# Reading the interface between a minibinder and a RelE/ParE family toxin

The starting design was a helical minibinder of 81 residues that set its first and third helices against a type II toxin-antitoxin system RelE/ParE family toxin from Bacteroidota. All structures and binding outcomes here were predicted by computation, not measured.

Target sequence: MEKRFEVVFLEQAIDFMSKVDKKAKAKIYYNLDKAKLGLDPKLFKKLTDDIWEFRTKYAGLQYRLFAFWDRTGKTETLVILTHGMVKKTDKVPKAEIEKAKQIRTEYFEQ

Starting binder: SLFVKLVMMAFEIMGLVWKYMLPDLSKKEKKKTWKKFLKGIKDFIKLFEKRKGELSKKKVKKLEDMLKEIRELGAEMKAEQ

Computed backbone of the complex, before any changes:
């Protein structure tokens, strides 16, 4: 099986995961691994032109990890995880999408 | 970076726990997954202990907490055997 991308966690995404219950954490990473192989397209969806989300449901909670693509490398395509949240409403708040966009901007300015 | 590499290794190990617990996983795949889990822990500990002096105390603490969580998950996997 060939991976379609590698995942890189930025600091705020690591901080989010550190606060997540260990079993939820296990499911989240398992789903990231499946998404890397293209094995469940519902797990990784586009939100805007630039921002994507990984989706996990566990124990009645809906987890979101926000991401963007980095295709600037010649040998690997990367998906960069900006941060995460537990979704409490029907919609992802616009503020979380804007935060992901700001993190993306800072990432590419380096 | 070393910290990100170790974090990624730890997350991968946690994902193997979830795979192991899947209701439709064959006995052959469970055994393979268990072997990968044990190897992952050994590799993580070897790299972490060898190079933890290169990391801040805050980062070392985060990795130690992740290792504790991994060991708790491993105990649950073994109890299911």
């Amino acid at each position: 099986m060939e991976k379609r991308f590698e995942v890189v966690f930025l600091e705020q995404a690591i901080d989010f995961m550190s606060k997540v219950d260990k079993k939820a954490k296990a499911k989240i990473y398992y789903n990231l691994d499946k998404a890397k192989l293209g094995l469940d397209p519902k797990l990784f969806k586009k939100l805007t032109d630039d921002i994507w989300e990984f989706r996990t449901k566990y124990a009645g909670l809906q987890y979101r990890l926000f991401a963007f693509w980095d295709r600037t490398g010649k040998t690997e395509t990367l998906v960069i995880l900006t941060h995460g949240m537990v979704k409490k409403t029907d919609k992802v708040p616009k503020a979380e999408i804007e935060k992901a966009k700001q993190i993306r901007t800072e990432y590419f300015e380096q | 970076s070393l910290f990100v590499k170790l974090v990624m290794m730890a997350f991968e190990i946690m994902g193997l726990v979830w795979k192991y617990m899947l209701p439709d996983l064959s006995k052959k795949e469970k055994k393979k997954t268990w072997k990968k889990f044990l190897k992952g822990i050994k590799d993580f500990i070897k790299l972490f202990e060898k190079r933890k002096g290169e990391l801040s105390k805050k980062k070392v603490k985060k990795l130690e907490d992740m290792l504790k969580e991994i060991r708790e998950l491993g105990a649950e996997m073994k109890a299911e055997q």

Binder helix 1 laid mostly nonpolar side chains across a target surface that included F9, I14, M17, A26, Y29 and Y30. Helix 3 made more polar contacts, with binder K62, E69, E72 and E76 forming salt bridges to target D15, K25, K22 and K23, respectively.

## Round 1: M8→L and E12→I

In binder helix 1, M8 had rested on target F9, and E12 on target Y29. The form carrying M8→L and E12→I was predicted to grip the target far less tightly than the starting design. It could not be placed reliably on the target, so there were no contacts to interpret, and neither mutation could be blamed individually.

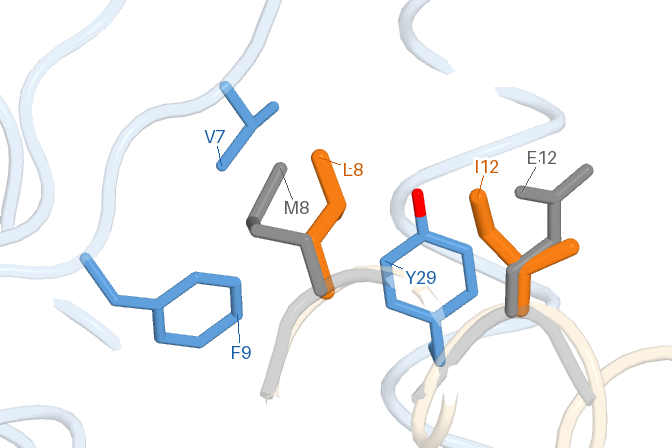
Binder M8→L and E12→I near target V7, F9 and Y29, with old side chains gray, new ones orange and target residues blue. Each close-up shows one of several predicted models, with close polar atoms joined by dashes; some don't hold up in repeat predictions, and the text doesn't count them.

## Round 2: K19→F

Binder K19, late in helix 1, had lain against target Y30. Computationally, the binder carrying K19→F bound unfavorably compared with the starting design. Phenylalanine still met Y30, so the contacts did not explain the loss. Placing one aromatic ring beside another was no guarantee of a gain.

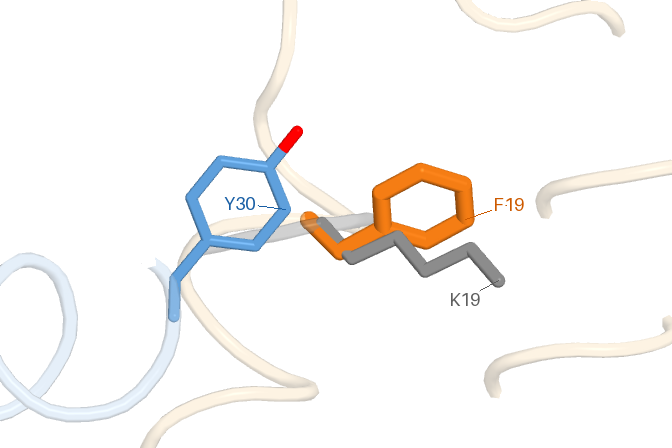
Binder K19→F beside target Y30.

## Round 3: L22→K

Binder L22, in the loop after helix 1, had also touched target Y30. The prediction marked L22→K as affinity-reducing. Lysine kept that contact, but binder M8 lost its hold on target F9. A flexible, charged side chain may have covered the tyrosine less well and shifted how helix 1 sat.

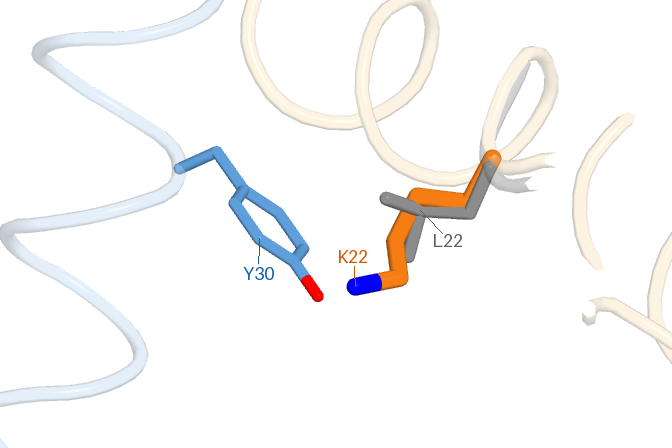
Binder L22→K beside target Y30.

## Round 4: E76→H

Binder E76, in helix 3, had formed a salt bridge with target K23. In terms of predicted binding, E76→H was a large step backward from the starting design. Histidine found no lasting partner on the target. Losing the charge pair may have mattered in this design, though the result could equally have reflected a poor fit of histidine itself.

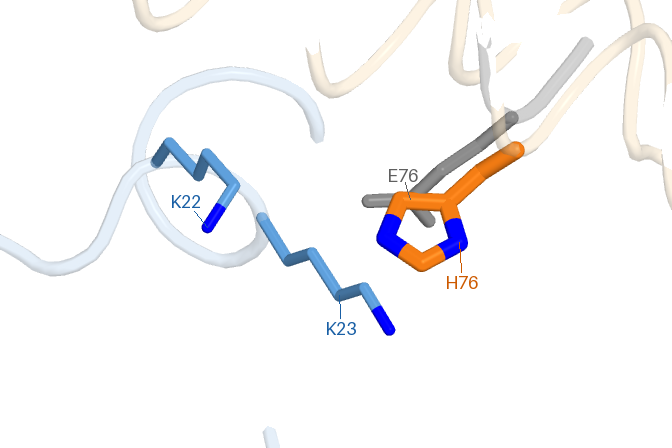
Binder E76→H near target K22 and K23.

## Round 5: K62→M

Binder K62, earlier in helix 3, had paired with target D15. The K62→M form was predicted to grip the target more tightly, and it became the best design so far. Methionine gave up the salt bridge and settled against target S18. Exposed charge pairs often contribute little because water competes for both partners, so close packing may have been worth more here.

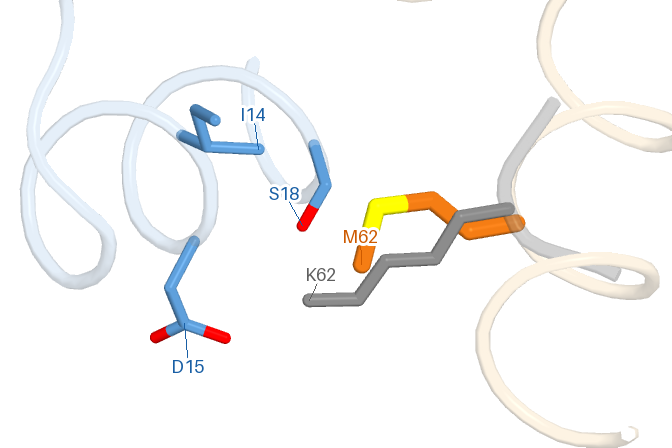
Binder K62→M near target I14, D15 and S18.

## Round 6: E69→D

Binder E69, in helix 3, had leaned on target K22 and formed a salt bridge with target K25. In the model, the binder carrying E69→D bound comparably to the best design so far, and the mutation was not kept. Aspartate preserved both interactions, suggesting that a shorter acidic side chain could still reach.

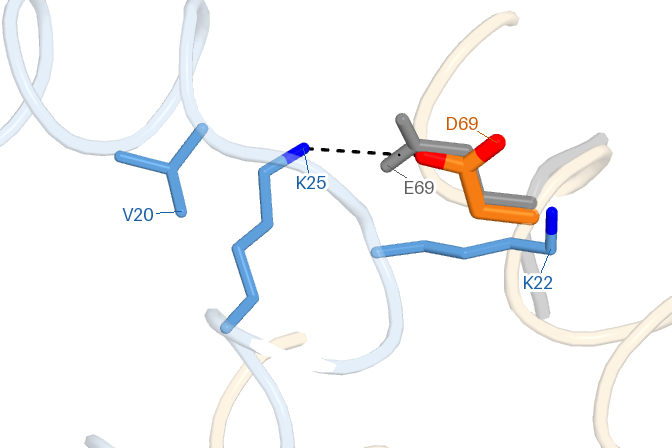
Binder E69→D near target V20, K22 and K25.

## Round 7: M66→F

Binder M66, in helix 3, had made no consistent contact with the target. The prediction marked M66→F as strongly affinity-enhancing, and it joined K62→M in the best design so far. Phenylalanine reached target S18, which binder M62 also touched from one helical turn away. The broad, rigid ring probably filled space that methionine had left open.

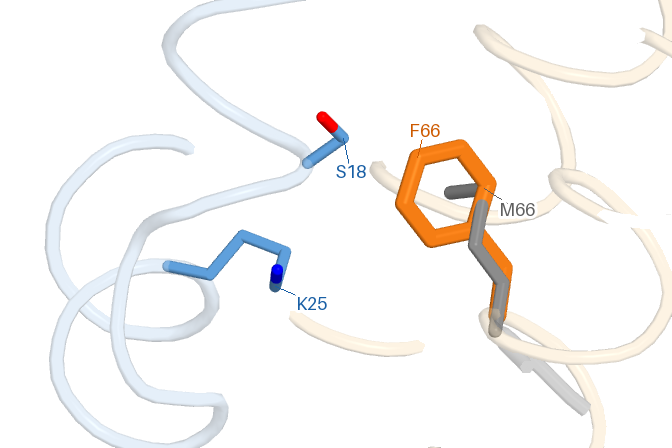
Binder M66→F near target S18 and K25.

## Round 8: W18→F and K52→S

Binder W18, in helix 1, had touched target A26, K27, Y30 and Y58, while binder K52, in helix 2, had no regular target partner. For predicted binding, W18→F with K52→S was neither a gain nor a loss, and the pair was set aside. F18 lost Y58 but kept the other contacts, and S52 stayed out of the interface. A smaller aromatic ring seemed adequate, although neither mutation was tried alone.

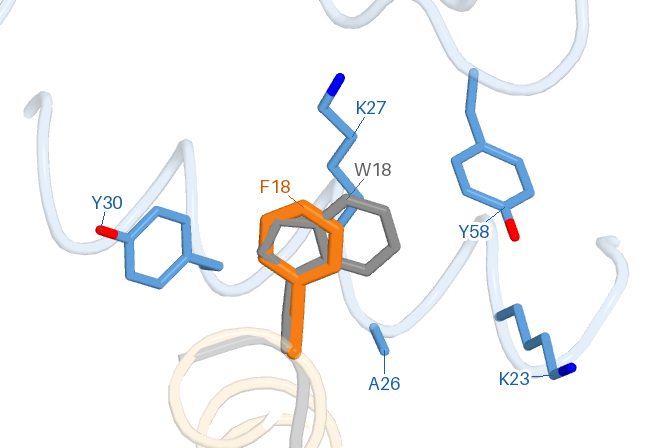
Binder W18→F among target K23, A26, K27, Y30 and Y58.

## Round 9: V7→A and E80→M

Binder V7, in helix 1, had rested on target I14, while binder E80, at the end of helix 3, had no stable target contact. The form with V7→A and E80→M was predicted to hold the target more tightly, and both were carried forward.

A7 still touched I14, and M80 remained unengaged. Along helix 1, binder F3 gained contact with target E11, binder V4 with target I14, and binder M8 with target V8. The smaller alanine may have let the helix settle closer, but the gain could be credited only to the pair.

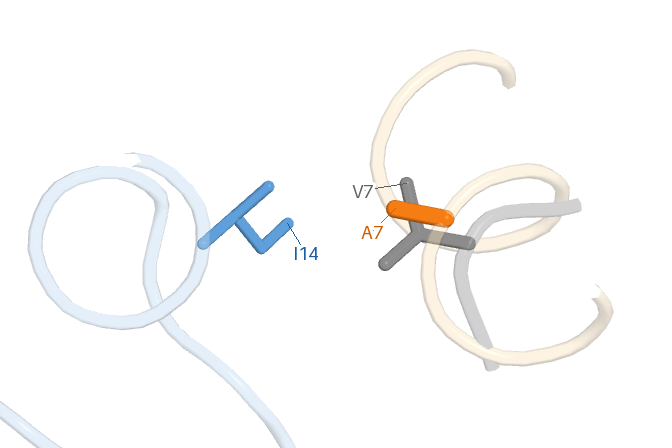
Binder V7→A beside target I14.

## Round 10: F11→W

Binder F11, in the middle of helix 1, had nestled among target F9, I14, M17, K25 and Y29. Computationally, the binder carrying F11→W bound very unfavorably compared with the best design so far. Tryptophan lost K25, and binder F3, A7 and M8 parted from target E11, I14 and V8, respectively. The larger ring probably wedged the start of the helix away.

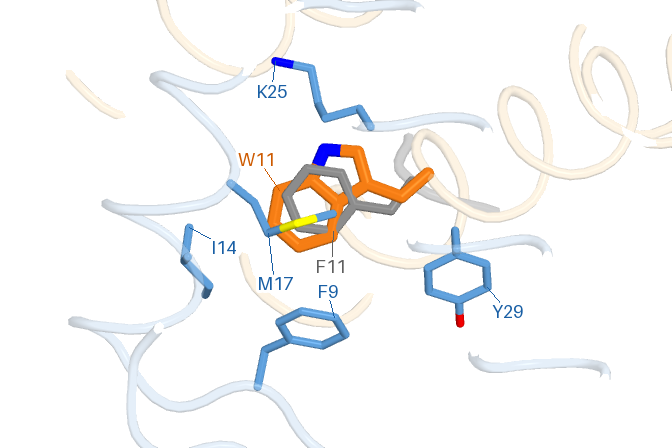
Binder F11→W among target F9, I14, M17, K25 and Y29.

## Round 11: F11→Y and W18→H

In helix 1, binder F11 had occupied the site around target M17, and binder W18 the patch around target Y30. Together, F11→Y and W18→H were predicted to be sharply affinity-reducing. No dependable bound arrangement emerged. Both mutations put more polar groups at packing positions, a plausible cost, but this round could not separate their effects.

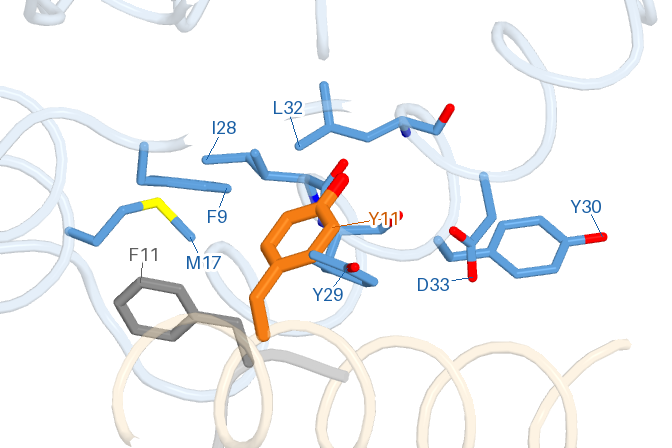
Binder F11→Y, with the variant laid onto the earlier design's pose, near target F9, M17, I28, Y29, Y30, L32 and D33.

## Round 12: F11→Y

Here F11→Y stood alone, replacing the binder ring that had touched target F9, I14, M17, K25 and Y29. In modeled binding, it was a large step backward from the best design so far. Tyrosine kept all those neighbors and added a hydrogen bond to the backbone of target I14, so the contacts alone did not explain the loss. Stripping water from the hydroxyl may have cost more than that bond repaid. This mutation could have accounted for round 11 by itself, leaving the effect of W18→H unknown.

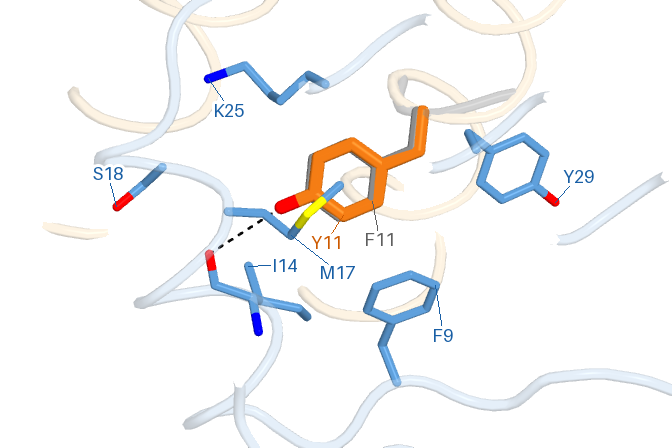
Binder F11→Y among target F9, I14, M17, S18, K25 and Y29.

## Round 13: F3→L

Binder F3, at the start of helix 1, had contacted target E11 and I14. The F3→L form was predicted to grip about as tightly as the best design so far and was not adopted. Leucine retained only E11. Other binder residues also covered target I14, which may have made that contact dispensable.

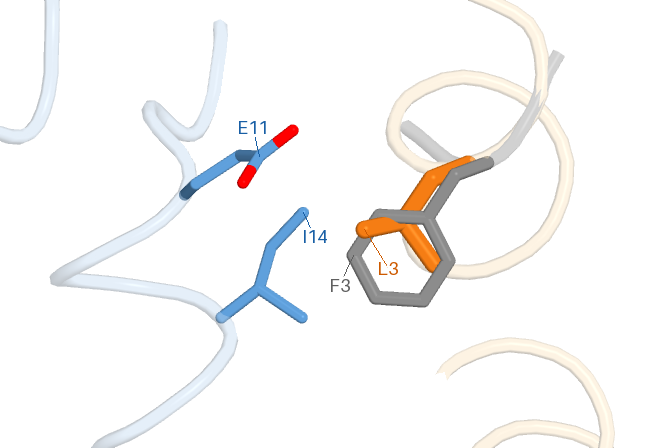
Binder F3→L near target E11 and I14.

## Round 14: E76→P

Binder E76, near the end of helix 3, had still been paired with target K23. Computationally, the binder carrying E76→P bound comparably to the best design so far, and glutamate was retained. Proline made no persistent target contact, but binder L73 now reached K23.

Proline usually disturbs a helix, and a local adjustment may have let this packing offset the lost salt bridge. Histidine had been tried in an earlier design, so the two replacements were not directly comparable, but the bridge was evidently not always needed.

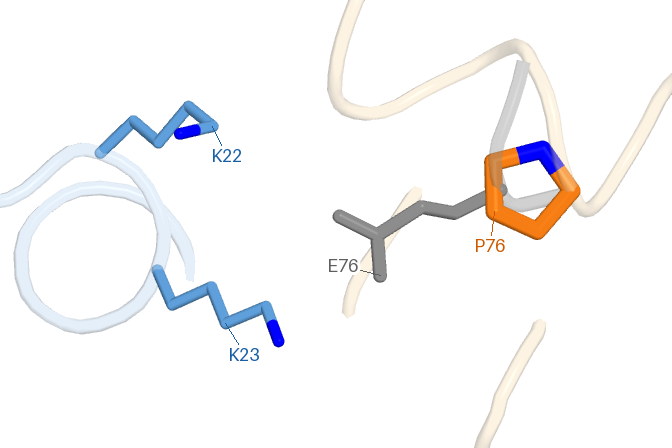
Binder E76→P near target K22 and K23.

## Round 15: E12→K

Binder E12, in helix 1, had lain against target Y29. The prediction marked E12→K as affinity-neutral, and it was not carried forward. Lysine touched Y29 too. Tolerance of the reversed charge suggested that the contact relied on the hydrocarbon stretch common to both side chains.

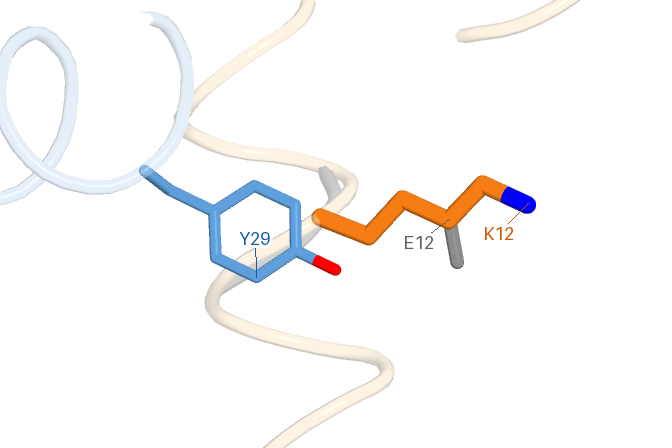
Binder E12→K beside target Y29.

## Round 16: W18→R

Binder W18 had spread its ring across target A26, K27, Y30 and Y58. In terms of predicted binding, W18→R fell far behind the best design so far. The model gave no trustworthy placement from which to read new contacts. Arginine removed the aromatic ring and brought positive charge toward target lysines, and either change could have hurt.

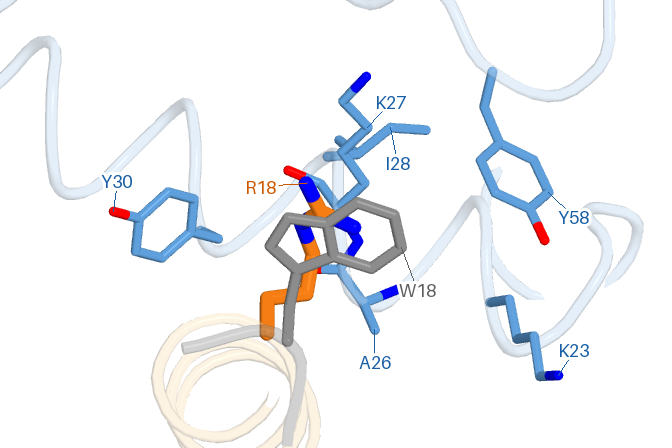
Binder W18→R, with the variant laid onto the earlier design's pose, near target K23, A26, K27, I28, Y30 and Y58.

## The best design overall

Final binder: SLFVKLAMMAFEIMGLVWKYMLPDLSKKEKKKTWKKFLKGIKDFIKLFEKRKGELSKKKVKMLEDFLKEIRELGAEMKAMQ

This design, reached in round 9, carried V7→A, K62→M, M66→F and E80→M. It was predicted to bind far better than the start, with a confidently modeled interface. In that complex, binder F66 touched target I14 and K25 as well as S18, and binder K59 formed a salt bridge with target E11.

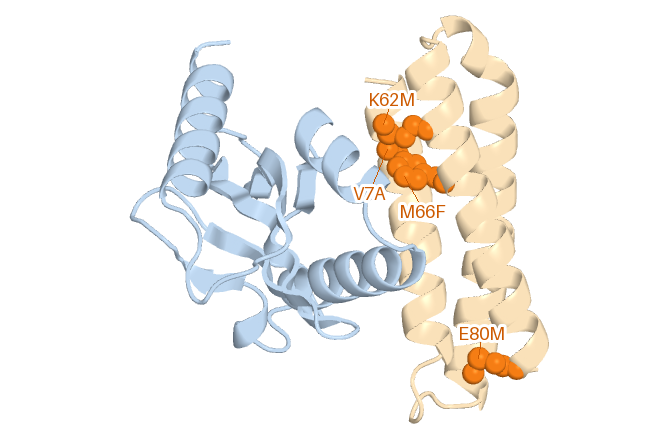
The final complex, with the target pale blue, the binder pale orange and side chains that differ from the start as orange spheres.

## What this target wants from a binder

The predictions favored aromatic anchors at binder positions 11 and 18. Position 11 called for phenylalanine, with both a larger ring and an added hydroxyl strongly disfavored. Position 18 suited tryptophan and apparently phenylalanine, but not arginine. On helix 3, they favored nonpolar packing around target S18, supplied by binder M62 and especially F66. Alanine at binder position 7 was favored together with methionine at 80.

Acidic binder residues at 69, 72 and 76 complemented the target's lysines, although position 72 was never varied. Position 69 accepted either acid, while 76 tolerated proline in one design and fared poorly with histidine in another. Binder positions 3 and 12 allowed leucine and lysine, respectively. The predictions argued against K19→F, L22→K and the combination of M8→L with E12→I.